Scientist: A histidine stands out among the alanines on the helical surface we want to bind. The target is a bacterial ABC transporter Uup C-terminal domain-containing protein, possibly just one domain of it.

The target sequence is: MLDNERLTRRGLLAEKEQRLRQLESSMQGDIHAVRLALEPFAPLHEIRPDQAAAQAVELAGKHAEYMGLREEIAALKRALGMAGN

The starting minibinder is: MRELTPEERRERREIVMQVLREMFEFAKEKVEREGEGRPRLIESLAGIAGRVIRELAEALGLPEDADRLEREARRVMRSLA

In silico complex, binder last:
């Protein structure tokens, strides 16, 4: 019974850590895309305000999820005794 | 190192403000779809929008406007709360 609950939590932890790694990679891409859309050397008429805005808002959504996942992972590790050890 | 004319500054400020207005429109839709994570989303929007607007103002030659424009961007996103 206790062993089943620990196995379930370890499975959930692994799943959330995988999602965290995916988010980190995706956010790095979004940061790059935002910087490209705002490239300061391009003529002003080539700046894409709508593309830059959309990418920045997508990044913000991912950042919010990332911060939430970090909190969940820390809680799972604490419940499993990993952070205290 | 050439100083911007007043007309050039105004035009560049308008570009910055256009980006912010477009961010706000996308942000409204995202916040409307958000459930219990809404406060965290709004703080992330404020942080990201503030940073993007500051960096854009600096890149466009408006460093003296950057602090004010960043604060405005944060305020605008937090108004979605």
């Amino acid at each position: 019974m206790l062993d089943n609950e620990r196995l379930t939590r370890r499975g959930l932890l692994a799943e959330k850590e995988q999602r965290l790694r995916q988010l980190e990679s995706s956010m790095q891409g979004d940061i790059h895309a935002v910087r490209l859309a705002l490239e300061p050397f391009a003529p002003l008429h080539e700046i894409r305000p709508d593309q830059a805005a959309a990418q920045a808002v997508e990044l913000a959504g991912k950042h919010a999820e990332y911060m939430g996942l970090r909190e969940e992972i820390a809680a799972l590790k604490r419940a499993l005794g990993m952070a205290g050890n | 190192m050439r100083e911007l004319t007043p007309e050039e500054r105004r035009e560049r400020r308008e570009i910055v403000m256009q980006v912010l207005r477009e961010m706000f429109e996308f942000a409204k839709e995202k916040v409307e779809r958000e459930g219990e994570g809404r406060p965290r989303l709004i703080e992330s929007l404020a942080g990201i929008a503030g940073r993007v607007i500051r960096e854009l103002a600096e890149a466009l030659g408006l460093p003296e406007d950057a602090d004010r424009l960043e604060r405005e961007a944060r305020r605008v996103m937090r108004s979605l709360a």

How do they meet?

Colleague: All the structures and binding outcomes here come from computational prediction, not measurement. That histidine, target H63, forms a hydrogen bond with S44 in the binder's second helix. Nearby, binder L41, L45 and I48 cover a nonpolar stretch around target A60 and A64, while binder R40 and E55 form salt bridges with target E71 and R35, respectively. The binder's first helix runs along target L44, P49, A53 and V57.

Scientist: What does V19A do in the binder's first helix?

Colleague: Predicted binding is about the same, so valine stays. It rests against target P49, whereas the shorter alanine only grazes P49 and A53. Binder L60 gains a contact with target L44, which may offset the loss.

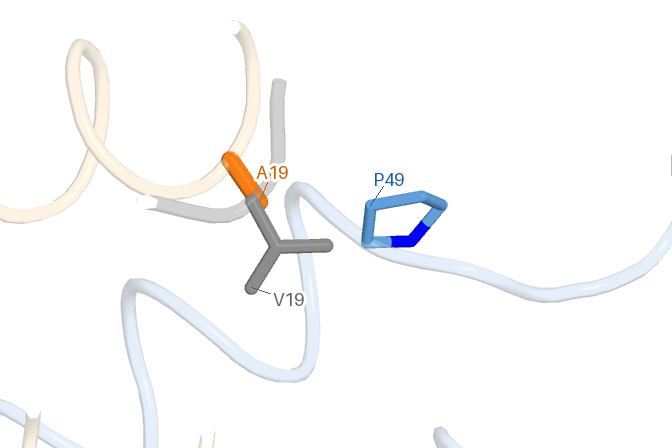
Binder V19A beside target P49, with the old side chain gray, the new one orange and the target blue. Only one of the repeated predictions is pictured each time, with dashes for its possible hydrogen bonds; the text counts only contacts that most of the models share.

Scientist: What about R12Q with F26L, in the same helix?

Colleague: That variant is a poorer predicted binder and is dropped. Binder position 12 skims target L44 either way, and leucine at 26 meets target A53, A54 and V57 just as phenylalanine does. The contacts don't explain the decline.

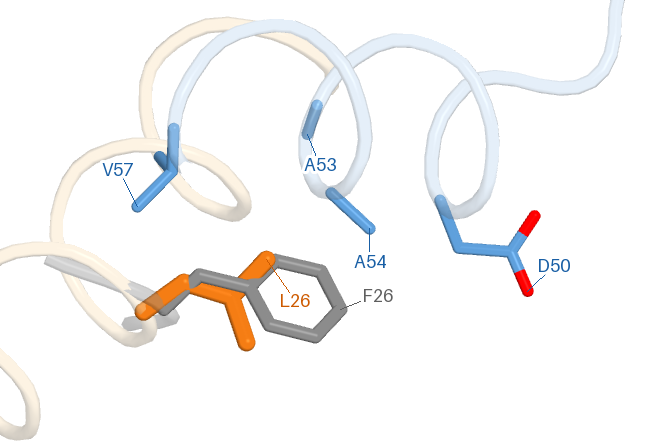
Binder F26L with target D50, A53, A54 and V57.

Scientist: And L41E, in the second helix?

Colleague: Predicted binding is far weaker, so leucine is kept. It lies against target A64, and with glutamate the binder has no reliable placement. A likely reason is the cost of stripping water from a charged group beside a nonpolar surface.

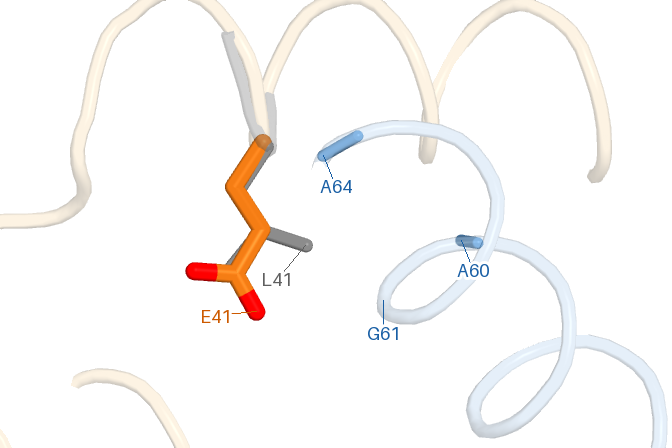
Binder L41E with target A60, G61 and A64.

Scientist: Farther along that helix, how does L56M fare?

Colleague: Predicted affinity increases, making this the best design so far. Both side chains contact target L38, and binder S44 loses its contact with target A60, so the gain has no obvious source. Flexible, unbranched methionine may simply fit this hydrophobic spot more comfortably.

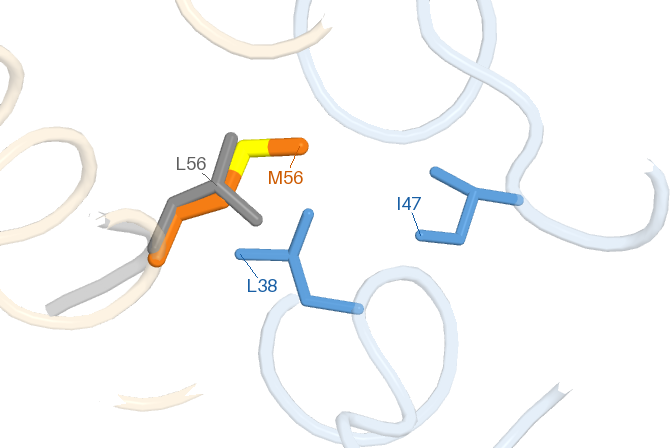
Binder L56M with target L38 and I47.

Scientist: Suppose that design takes I48Y and M56V together.

Colleague: The calculation strongly disfavors the pair, and neither is kept. Binder I48 normally nestles against target A56, L59 and A60, and binder M56 against target L38, but the variant's position is uncertain. Tyrosine may be too bulky, or valine too short and less suited to a helix. Their effects can't be separated.

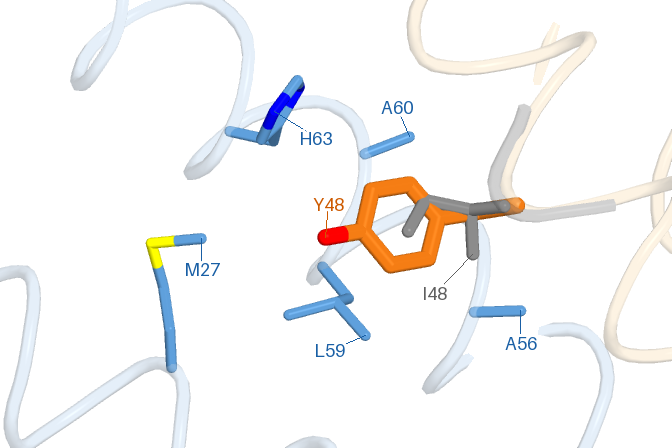
Binder I48Y with target M27, A56, L59, A60 and H63.

Scientist: Back in the first helix, what happens with F26R?

Colleague: It gives a better predicted binder and joins M56 in the best design so far. Arginine covers the same target residues as the ring: A53, A54 and V57. Plausibly its long carbon stem preserves the packing while its charged tip is more at home in water. No new salt bridge appears.

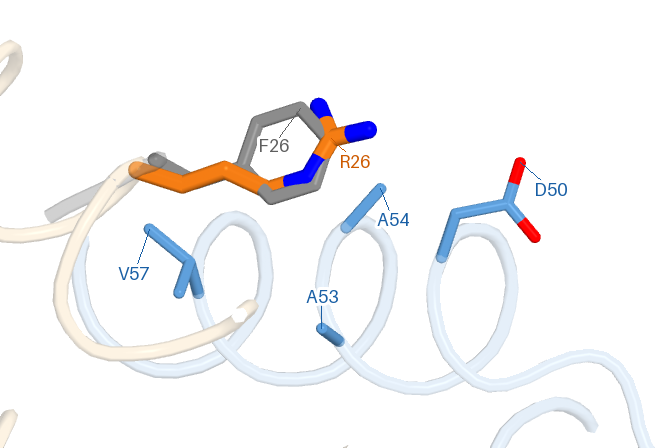
Binder F26R with target D50, A53, A54 and V57.

Scientist: How about the neighboring mutations S44D and L45F in the second helix?

Colleague: Predicted affinity decreases sharply, and both are discarded. Binder S44 hydrogen-bonds to target H63 and the backbone of A64, while binder L45 sits on target A60. The variant yields no trustworthy complex. Charged aspartate cannot donate a hydrogen bond as serine can, and phenylalanine may crowd the helices, so either could be responsible.

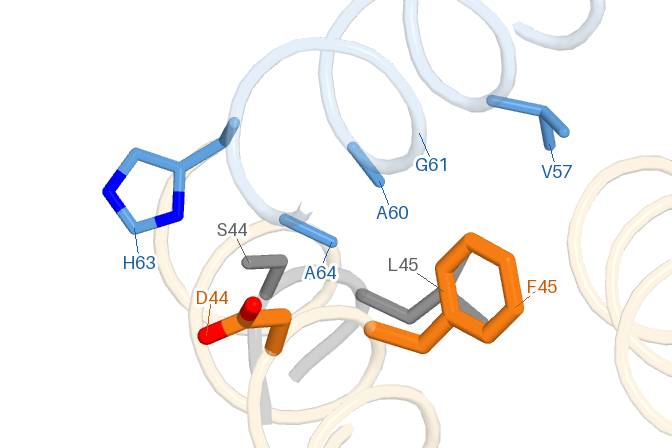
Binder S44D and L45F with target V57, A60, G61, H63 and A64.

Scientist: What does R12T do, early in the first helix?

Colleague: It is expected to hurt, so arginine remains. In the best design so far, binder R12 now leans on target L44, which threonine hardly reaches. Length may matter here, and a new contact between binder L60 and target I47 apparently doesn't compensate.

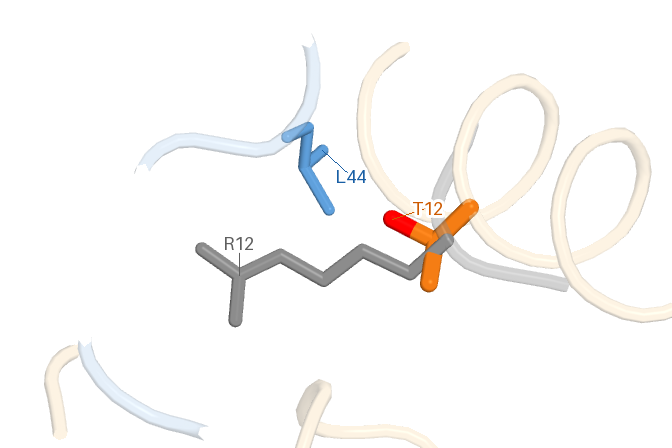
Binder R12T with target L44.

Scientist: And A27N in the first helix, combined with M56L?

Colleague: This is a much poorer predicted binder, and it is set aside. Before the change, binder A27 just brushes target V57 and binder M56 contacts target L38. Afterward, the binder can't be placed with confidence. Leucine at 56 allows a defined interface in the starting design, so suspicion falls on the larger, polar asparagine, though no variant isolates it.

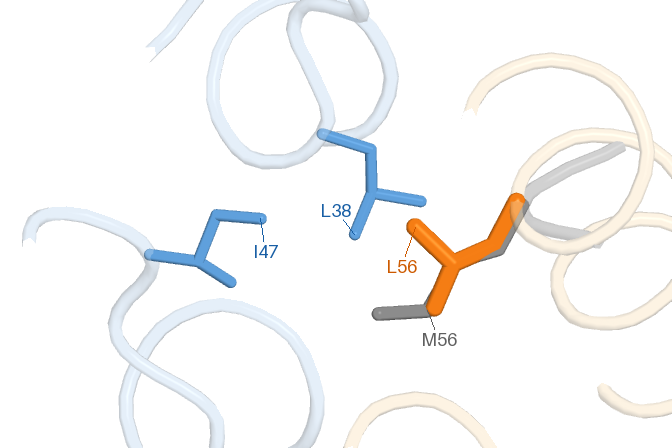
Binder M56L with target L38 and I47, the variant overlaid on the earlier design's pose.

Scientist: What if R26A shortens that first-helix arginine?

Colleague: Predicted binding is weaker, and R26 stays. Alanine keeps the contact with target V57 but loses A53 and A54. That suggests the position needs reach, although reach can't be everything, since phenylalanine and leucine also span this patch.

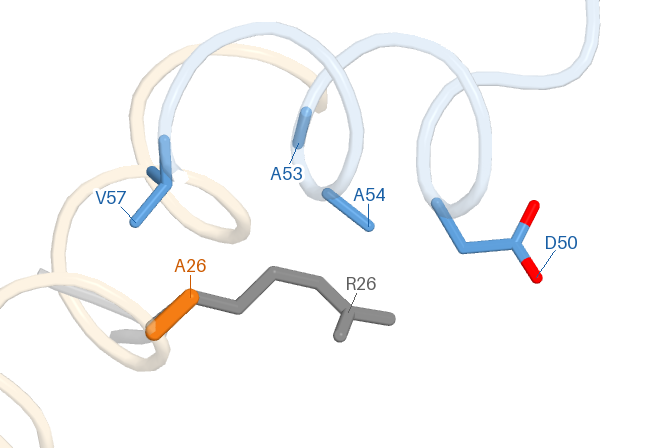
Binder R26A with target D50, A53, A54 and V57.

Scientist: How does E14R with S44N come out?

Colleague: It is heavily disfavored by the calculation and goes no further. Binder E14, in the first helix, has no steady partner on the target, whereas binder S44 bonds to target H63 and A64. The variant has no dependable binding arrangement. Asparagine can form hydrogen bonds but may be too large for serine's place, though the charge reversal at 14 could also contribute.

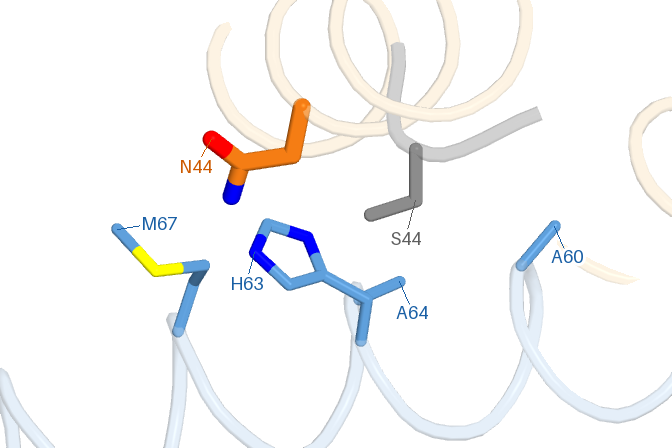
Binder S44N with target A60, H63, A64 and M67.

Scientist: What about E22R and A27T, both in the first helix?

Colleague: Together they are expected to hurt a great deal, so neither carries forward. Arginine keeps glutamate's contact with target D50 and adds a salt bridge to it, and threonine presses on target V57, which alanine only grazes. Meanwhile, binder V52 loses touch with target V34. These contacts don't readily explain so large a drop, but extra bulk might shift how the helices sit.

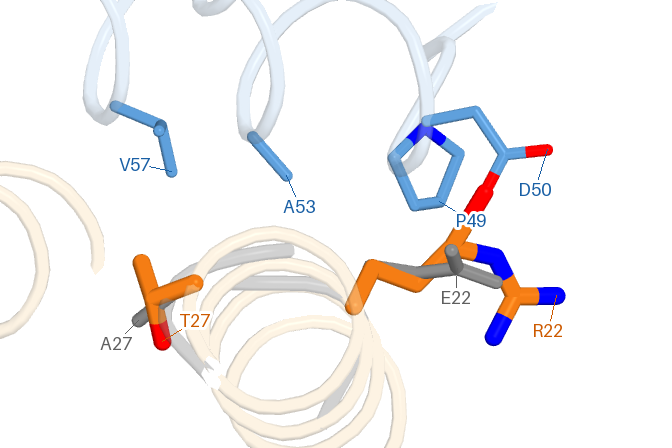
Binder E22R and A27T with target P49, D50, A53 and V57.

Scientist: And pairing A27Y with S44K?

Colleague: Predicted affinity decreases steeply, and the pair is rejected. Large side chains replace both the alanine near target V57 and the serine bonded to target H63 and A64, and no convincing pose emerges. Crowding would fit every variant at these two binder positions, but neither is ever mutated alone.

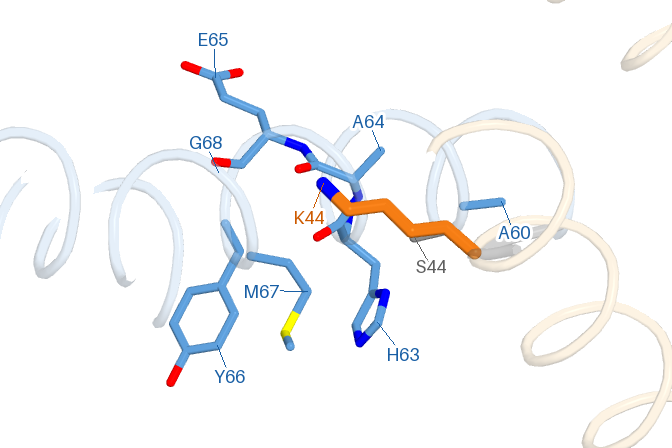
Binder S44K with target A60, H63, A64 and M67 among the residues drawn, the variant overlaid on the earlier design's pose.

Scientist: What comes of V19L with K30L, along the first helix?

Colleague: Predicted binding is stronger, and both enter the best design so far. Leucine at 19 keeps target P49 and also reaches A52 and A53. At 30, lysine's contact with target G61 gives way to leucine's faint touch on V57 and G61, and binder V52 loses target V34. The wider nonpolar coverage at 19 is a tempting explanation, but the credit belongs to the pair.

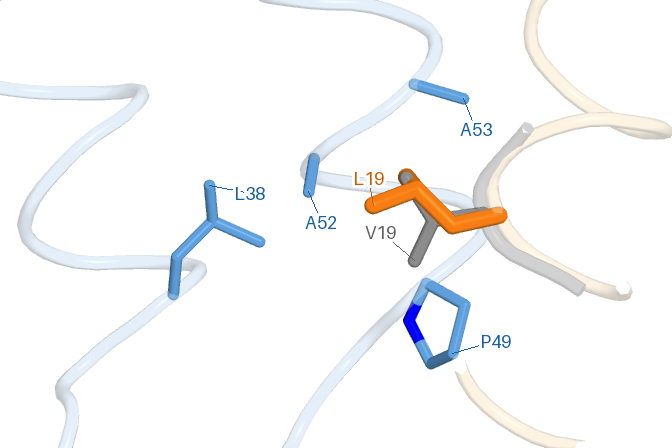
Binder V19L with target L38, P49, A52 and A53.

Scientist: In the third helix, what does V76A do?

Colleague: Predicted affinity is essentially unchanged, so valine is retained. Neither side chain makes a lasting contact with the target, which probably explains why trimming it matters little.

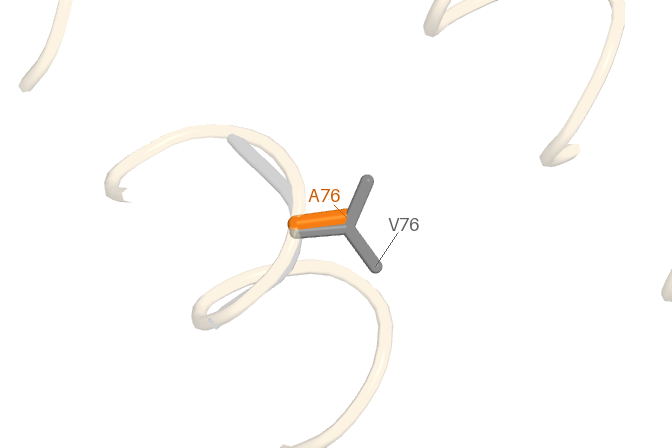
Binder V76A, with no target residue close enough to draw.

Scientist: And D67E, also in the third helix?

Colleague: The calculation has no real preference, and aspartate stays. Glutamate carries the same charge on a longer side chain, and neither engages the target steadily. Binder A59 loses its contact with target P40, at no evident cost.

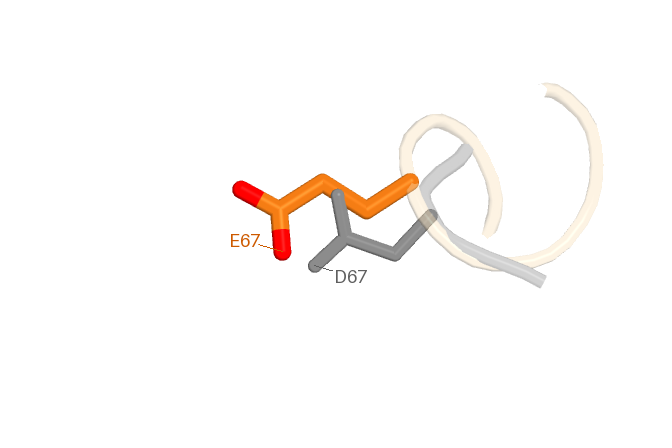
Binder D67E, with no target residue near enough to show.

Scientist: How does K28R fare in the first helix?

Colleague: It is expected neither to help nor to hurt, and it isn't adopted. One long, positive side chain replaces another, with no consistent target contact before or after.

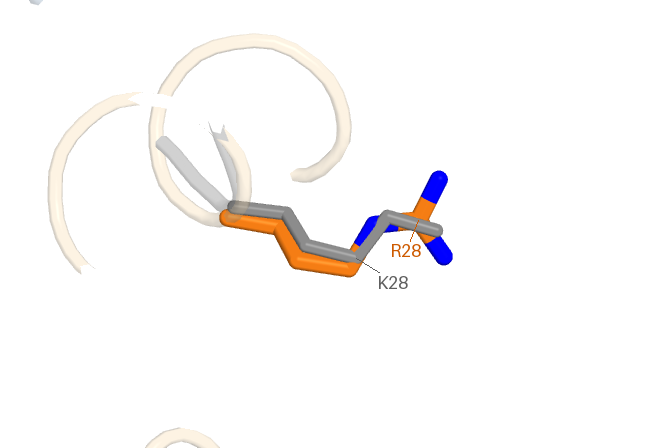
Binder K28R, with no target residue within drawing range.

Scientist: Which design is best overall?

Colleague: The one carrying V19L, F26R, K30L and L56M. It is a far better predicted binder than the starting design, and its interface is modelled with confidence.

Its sequence is: MRELTPEERRERREIVMQLLREMFERAKELVEREGEGRPRLIESLAGIAGRVIREMAEALGLPEDADRLEREARRVMRSLA

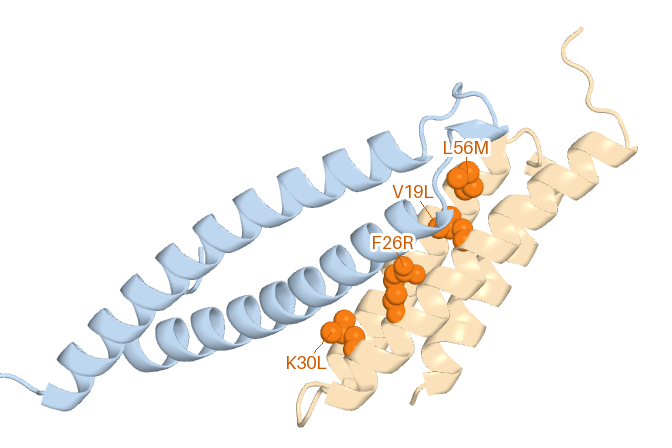
The whole final complex, with the target pale blue, the binder pale orange and the side chains that differ from the start as orange spheres.

Scientist: So what does this target want from a binder?

Colleague: The predictions favor two helices laying mostly nonpolar side chains over its alanine-rich face. On the binder's second helix, that means L41 against target A64, L45 and I48 around target A60, and methionine at 56 against target L38 and, in the final complex, I47. Among them, small binder S44 hydrogen-bonds to target H63 and the A64 backbone. Binder R40 and E55 flank the patch with salt bridges to target E71 and R35, though no variant tests them.

On the first helix, the predictions favor reach: binder R12 to target L44, and binder R26 across target A53, A54 and V57. Binder L19, favored together with L30, covers target P49, A52 and A53.

They argue against a negative charge at binder position 41 and against short side chains at 12 or 26. Extra bulk at 27, 44, 45 or 48 also looks risky, though that evidence comes only from paired mutations. Mild changes away from the interface make little difference, and an added salt bridge does not guarantee stronger predicted binding.